The target was a STAS/SEC14 domain-containing protein.

Target sequence: MTKEIKVSESGKYIIVRVNEDMTRALAESLGLEVMHLGNRKDINKYLYDLRNSRNKESINANYIFANQDLKRLEPNLSNTIAMLTSPNDKSHDFIETVLRNAGYNVRLFVVEEEAIAWLEEASNIL

Starting binder sequence: DYLRNFFRDFLQVVRQQMRRAVAEAARRAAGLSDEERRREVRRAAREVKQEFREQFEAGEELVPNPPEAARLFDELLEQ

Predicted complex (target, then binder):
């Protein structure tokens, strides 16, 4: 499978596992699909497992995605998104920064357990 | 302003990656002479700058006024 989208065993977050390189078009289509599932299940916490997915888009394309493409999807700014990457994979750093500067609650992690803990901790904040 | 916000975000990532690469290089060079450690840190810094230059060039045509953006990019990396 080039991608897998499912609700976690705890039911507290959605898992998005990507096994192909990330492109602007893929990020948009995943965003639509994941938002639909989150709305159906009333879940606003997401784990993007990108350990097998490098971001191959230019910094310019990533900037356009965060500030134009994603805005057209009208995503919920209260969503909490953990991006799980390989320790030596720097290709997702720019998109994290641009997304955070655009107002999205997103963070990069290299340790799966830390990402999950952060997502579950966020669900307990009033 | 597109270019101002774009370079703000870009420089934020460059600075973050530079700090990480320098810290990692310094740790790897622990136990080496001061000269060898400085050489490793400089090499790590150059690699980060080159990586970001390649990323910028790969999408240069998507930027408003690409020649001006390229000149600004080079000036910022020289610092």

All structures and outcomes described here are computational predictions, untested by experiment.

## Round 1

The binder substitutions Val48Ala and Glu78Ala strengthened predicted binding, and this variant replaced the starting design as the baseline. Neither position contacted the target steadily, before or after, so direct contacts did not explain the gain. The pose shifted, however, bringing binder Asp9 and Phe10 against target Tyr63.

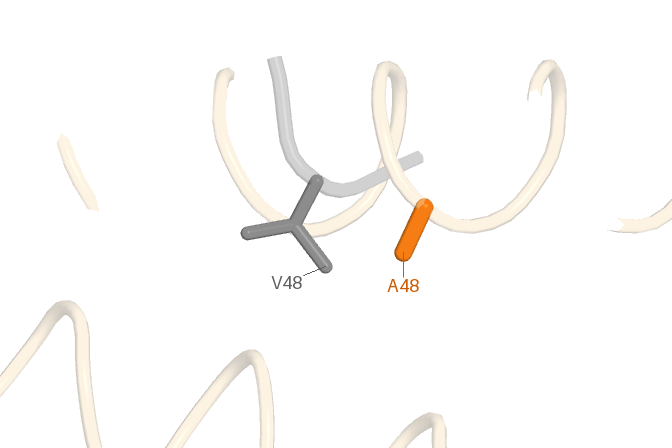
Val48Ala, with the old side chain gray and the new one orange; target residues, blue in close-ups, are too distant to appear here. Only one of the repeated predictions is pictured each time, with dashes for its possible hydrogen bonds; a bond that most other predictions lack is treated as absent in the text.

## Round 2

With Val14Trp and Glu60Leu, predicted binding was much weaker, and both were discarded. Binder Val14 had grazed target Ile59 and Phe94, and binder Glu60 had grazed target Asn60. The bulky indole may have crowded the interface, but no reliable pose emerged to show this.

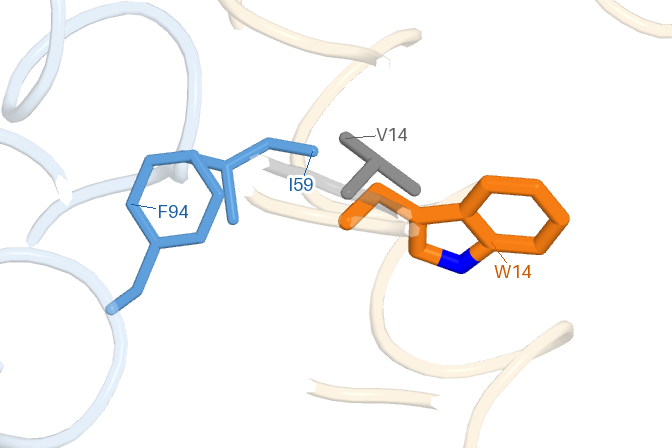
Val14Trp overlaid on the baseline pose, with target Ile59 and Phe94.

## Round 3

Asp9Gly, Gln12His and Glu61Pro gave stronger predicted binding and were carried forward. Binder position 9 largely withdrew from target Tyr63, which gained backbone hydrogen bonds from binder Phe6 and Phe10. His12 and Pro61 only brushed target Asn101 and Ile64, respectively. Removing the aspartate may have let the tyrosine approach the helix, although this substitution was not isolated.

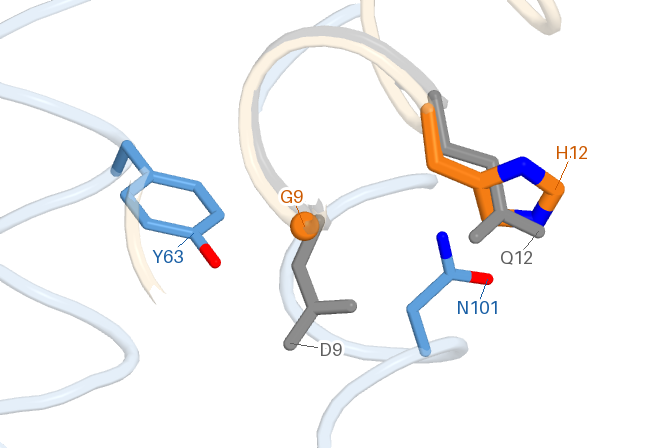
Asp9Gly and Gln12His, with target Tyr63 and Asn101.

## Round 4

His12Gly, Glu24Thr and Phe52His left predicted binding essentially unchanged, so the baseline stood. Gly12 gave up a marginal contact and Thr24 lost a salt bridge to target Lys90, while His52 kept target Ile59 and added Phe94. These changes may have offset one another.

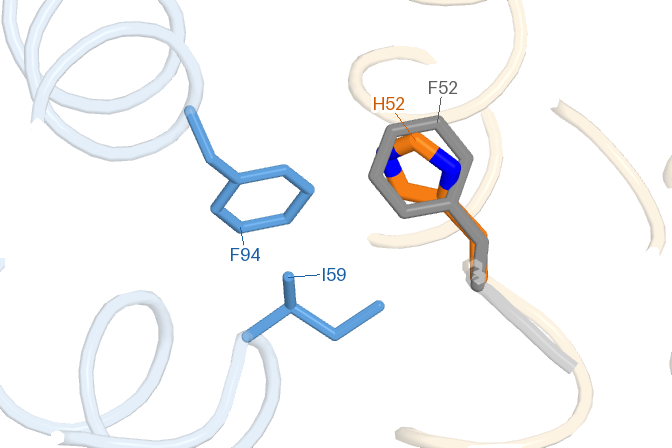
Phe52His, with target Ile59 and Phe94.

## Round 5

Predicted binding weakened sharply with His12Arg, Val14Ala and Gln17Phe, which were not retained. Binder Val14 and Gln17 had rested against target Phe94, and the glutamine had hydrogen-bonded to target Thr97 and the Asp93 backbone. A phenyl ring cannot replace those bonds, but without a dependable pose the cause remained uncertain.

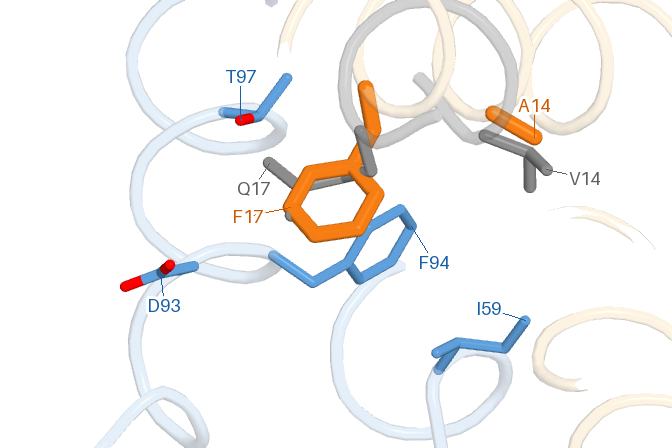
Gln17Phe and Val14Ala, with target Ile59, Asp93, Phe94 and Thr97.

## Round 6

Combining Phe10Leu, Gln55Leu and Leu62Arg made predicted binding far weaker, and the baseline was kept. The variant could not be placed reliably. It lacked the ring that had met target Ile59, Tyr63 and Phe94, and the amide that had bonded to the Ile59 backbone. It also carried a charge where leucine had lain against target Tyr63 and Ile64. Any of these could have contributed.

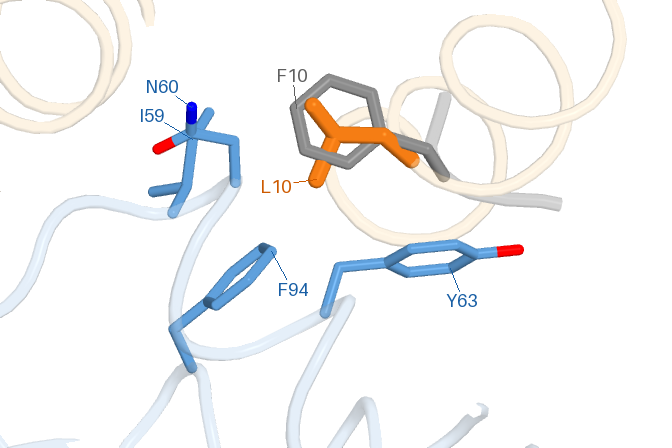
Phe10Leu, with target Ile59, Asn60, Tyr63 and Phe94.

## Round 7

Gln16Tyr, Gln17Trp and Phe56Tyr greatly weakened predicted binding and were dropped. The binder's two glutamines had supplied hydrogen bonds to target Asp93, Thr97 and Asn101. Large aromatics perhaps suited this polar stretch poorly, although the variant's pose was unresolved.

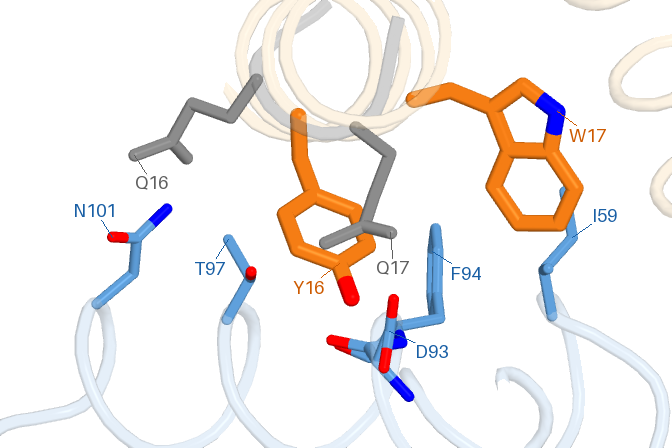
Gln17Trp and Gln16Tyr overlaid on the baseline pose, with target Asp93, Phe94, Thr97 and Asn101.

## Round 8

For Gln17Leu, Phe52Ile and Leu62Met, predicted binding was much weaker, and none was adopted. Ile52 and Met62 preserved their predecessors' packing partners. Leu17 still touched target Phe94 but lost the hydrogen bonds to Asp93 and Thr97, making those polar contacts a plausible source of the decline.

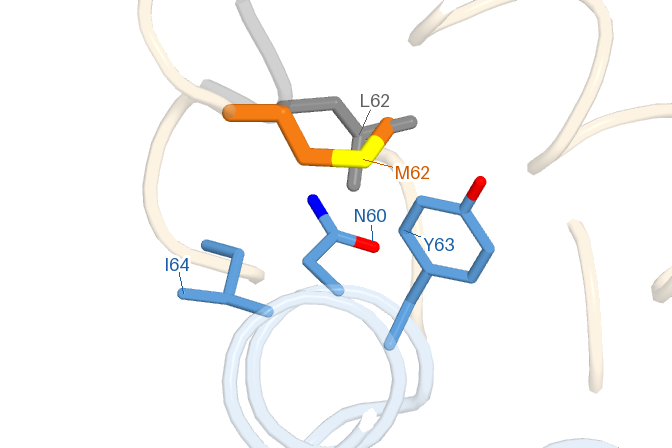
Leu62Met, with target Asn60, Tyr63 and Ile64.

## Round 9

Phe10Met, Val13Ala and Glu60Leu produced stronger predicted binding and a new baseline. Locally, contacts mostly shrank: Met10 exchanged target Phe94 for Asn60, Ala13 retained only Phe94, and Leu60 forfeited a salt bridge to target Arg24. Elsewhere, binder Tyr2 gained a hydrogen bond to target Gln68, while binder Phe6 and Gln55 reached target Ile64 and Ser58, respectively. Less bulk at the center may have let the binder settle differently.

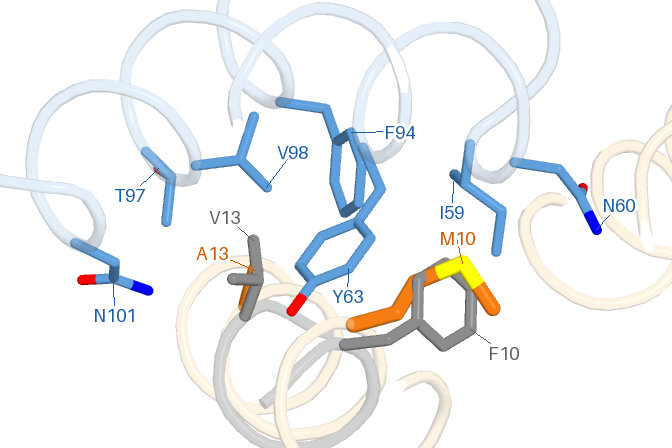
Phe10Met and Val13Ala, with target residues including Ile59, Asn60, Tyr63 and Phe94.

## Round 10

After Gly9Ile, Ala13Leu and Phe56Gln, predicted binding was far weaker, leaving the baseline in place. No trustworthy pose was obtained. Added bulk facing target Tyr63 and Phe94 may have obstructed close approach, and glutamine was probably a poor replacement for the ring against target Ile59.

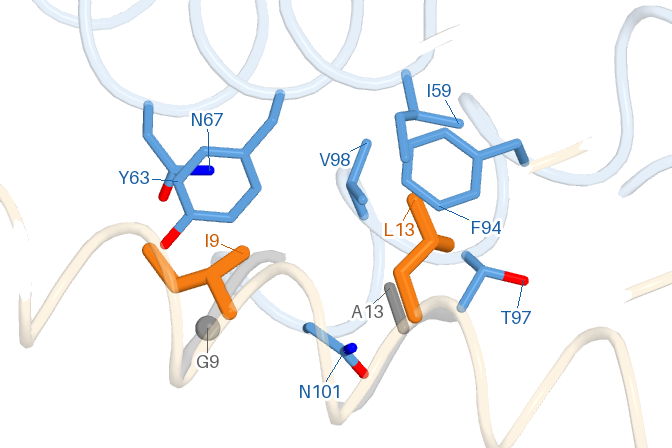
Ala13Leu and Gly9Ile overlaid on the baseline pose, with target residues including Tyr63, Asn67 and Phe94.

## Round 11

The reversion Met10Phe, together with Phe52Met and Val63Thr, strengthened predicted binding, and all three entered the baseline. Binder positions 10 and 52 kept their partners, whereas Thr63, with its hydroxyl, turned packing against target Asn60 into a hydrogen bond. Binder Arg20 also took over from Gln17 in bonding to target Thr97 and the Asp93 backbone. The individual contributions could not be separated.

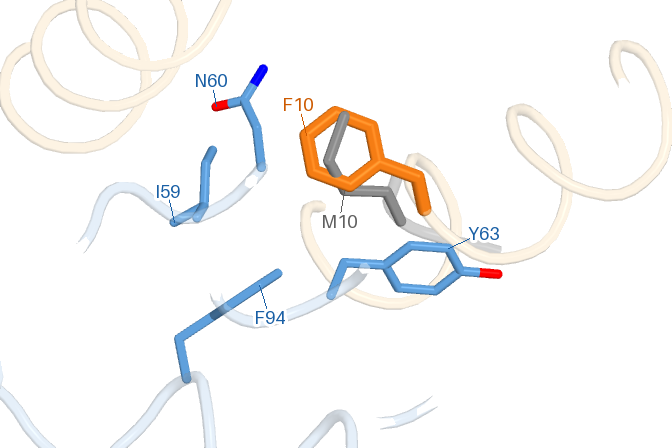
Met10Phe, with target Ile59, Asn60, Tyr63 and Phe94.

## Round 12

Ala13Val, Gln17Phe and Glu57Leu led to much weaker predicted binding and were set aside. Val13 and Phe17 both packed more widely around target Phe94, and Leu57 made no steady contact. However, binder Arg20 lost its packing and hydrogen bond to target Asp93. The extra nonpolar contact apparently did not compensate.

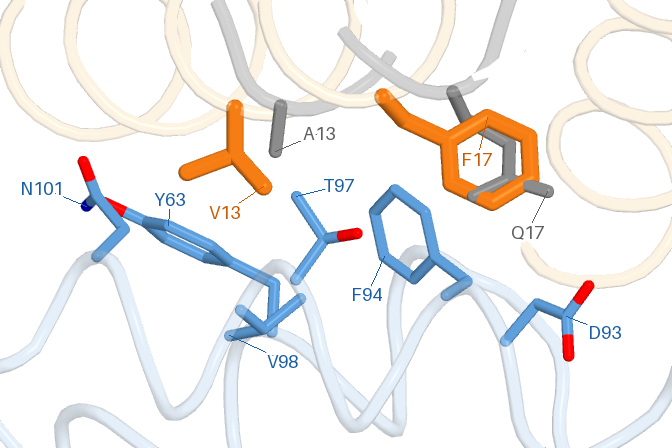
Ala13Val and Gln17Phe, with target residues including Tyr63, Asp93, Phe94 and Thr97.

## Round 13

Pairing Gln16Leu with Gln17Phe weakened predicted binding substantially, so the baseline remained. Leu16 touched target Asn101 but no longer hydrogen-bonded to it. Phe17 lay against target Asp93 and Phe94, while binder Arg20 lost its salt bridge and hydrogen bond to that aspartate. A nonpolar ring had plausibly displaced the carboxylate's charged partner.

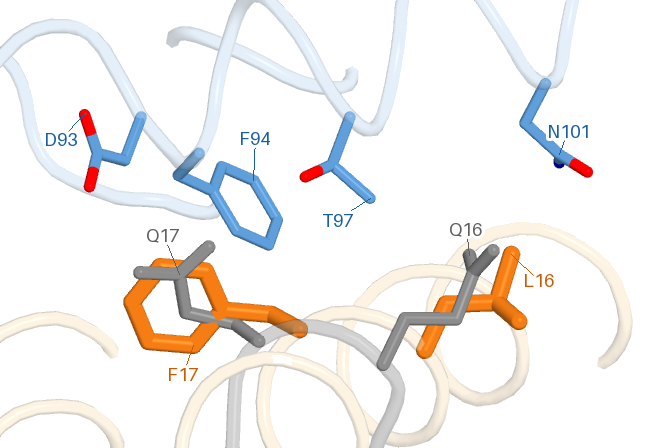
Gln17Phe and Gln16Leu, with target Asp93, Phe94, Thr97 and Asn101.

## Round 14

With Gln17Phe, Leu60Tyr and Leu62Val, predicted binding was far weaker, and the variant was discarded. Binder position 60 remained peripheral, and position 62 moved from target Ala61 to Ile64. Phe17 again met target Asp93 as binder Arg20 lost its bonds there, a recurrence that implicated the shared substitution without isolating it.

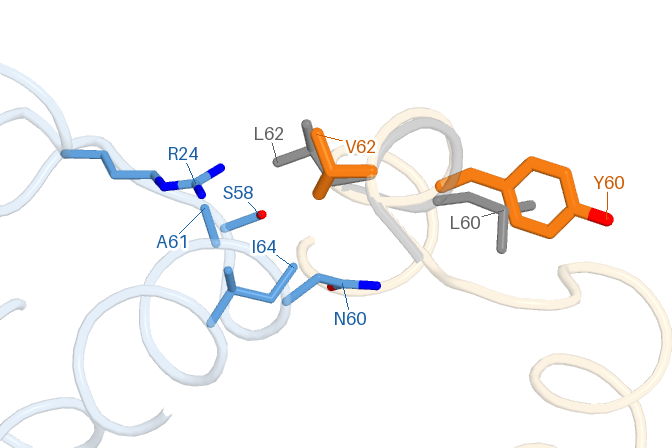
Leu62Val and Leu60Tyr, with target residues including Asn60, Ala61 and Ile64.

## Round 15

Gly9Ile, Ala13Ser and Phe56Ala made predicted binding much weaker and were not kept. The binder's placement was too uncertain to interpret. Possible causes included a branched side chain beside target Tyr63, a hydroxyl against nonpolar target Phe94, and the loss of a ring near target Ile59.

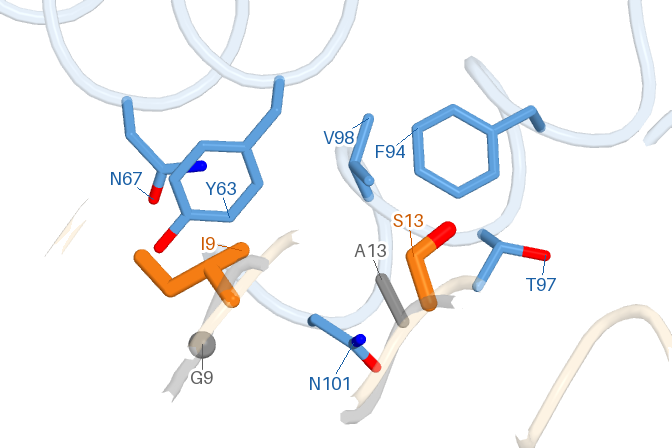
Ala13Ser and Gly9Ile overlaid on the baseline pose, with target residues including Tyr63, Asn67 and Phe94.

## Round 16

Introducing Gly9Pro, Phe56Ile and Leu62Val greatly weakened predicted binding, and the baseline held. No credible pose was found. Proline may have distorted the binder's first helix near target Tyr63, and the two β-branched residues may have destabilized its second.

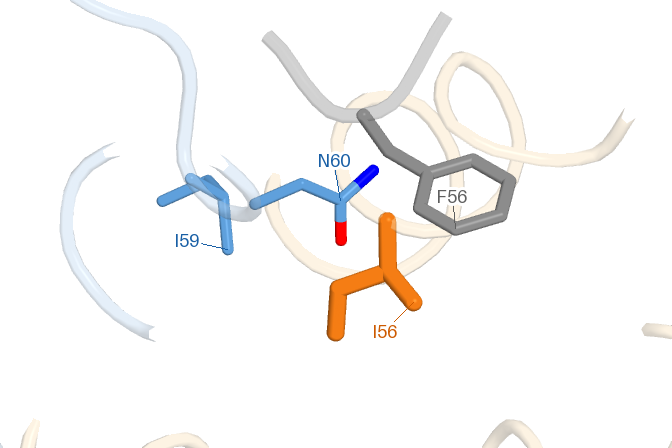
Phe56Ile, with target Ile59 and Asn60.

## Interface requirements

The best design came from round 11, with far stronger predicted binding than the start. It carried Asp9Gly, Gln12His, Val13Ala, Val48Ala, Phe52Met, Glu60Leu, Glu61Pro, Val63Thr and Glu78Ala.

Final binder sequence: DYLRNFFRGFLHAVRQQMRRAVAEAARRAAGLSDEERRREVRRAAREAKQEMREQFEAGLPLTPNPPEAARLFDELLAQ

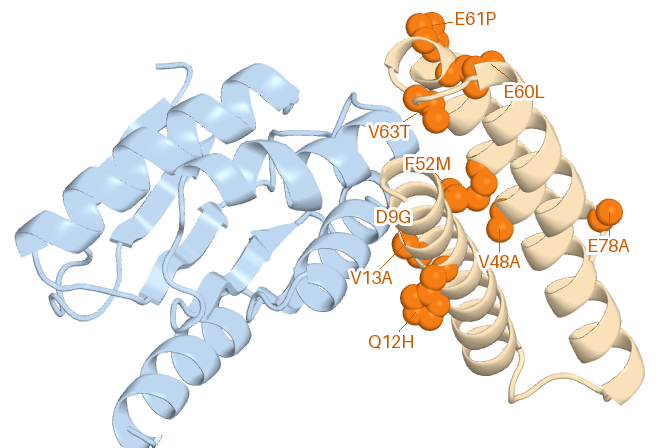
The final complex, with the target pale blue, the binder pale orange and side chains differing from the start as orange spheres.

Because substitutions always came in groups, preferences at single positions remained inferences. The predictions favored nonpolar cover for target Ile59, Tyr63, Ile64 and Phe94, supplied by binder Phe6, Phe10, Ala13, Val14, Met52 and Phe73, with Gly9 leaving room. Methionine was also tolerated at position 10.

Around this core, they favored polar partners: binder Gln16 for target Asn101, Arg20 for target Asp93, Glu96 and Thr97, and Glu24 for target Lys90. Further hydrogen bonds joined binder Tyr2 to target Gln68, Gln55 to the target Ile59 backbone, and Thr63 and the Gly59 backbone to target Asn60.

The clearest change to avoid was an aromatic or leucine in place of binder Gln17, which always accompanied much weaker predicted binding. The predictions also favored keeping Phe56 and Leu62, and avoiding isoleucine or proline at position 9.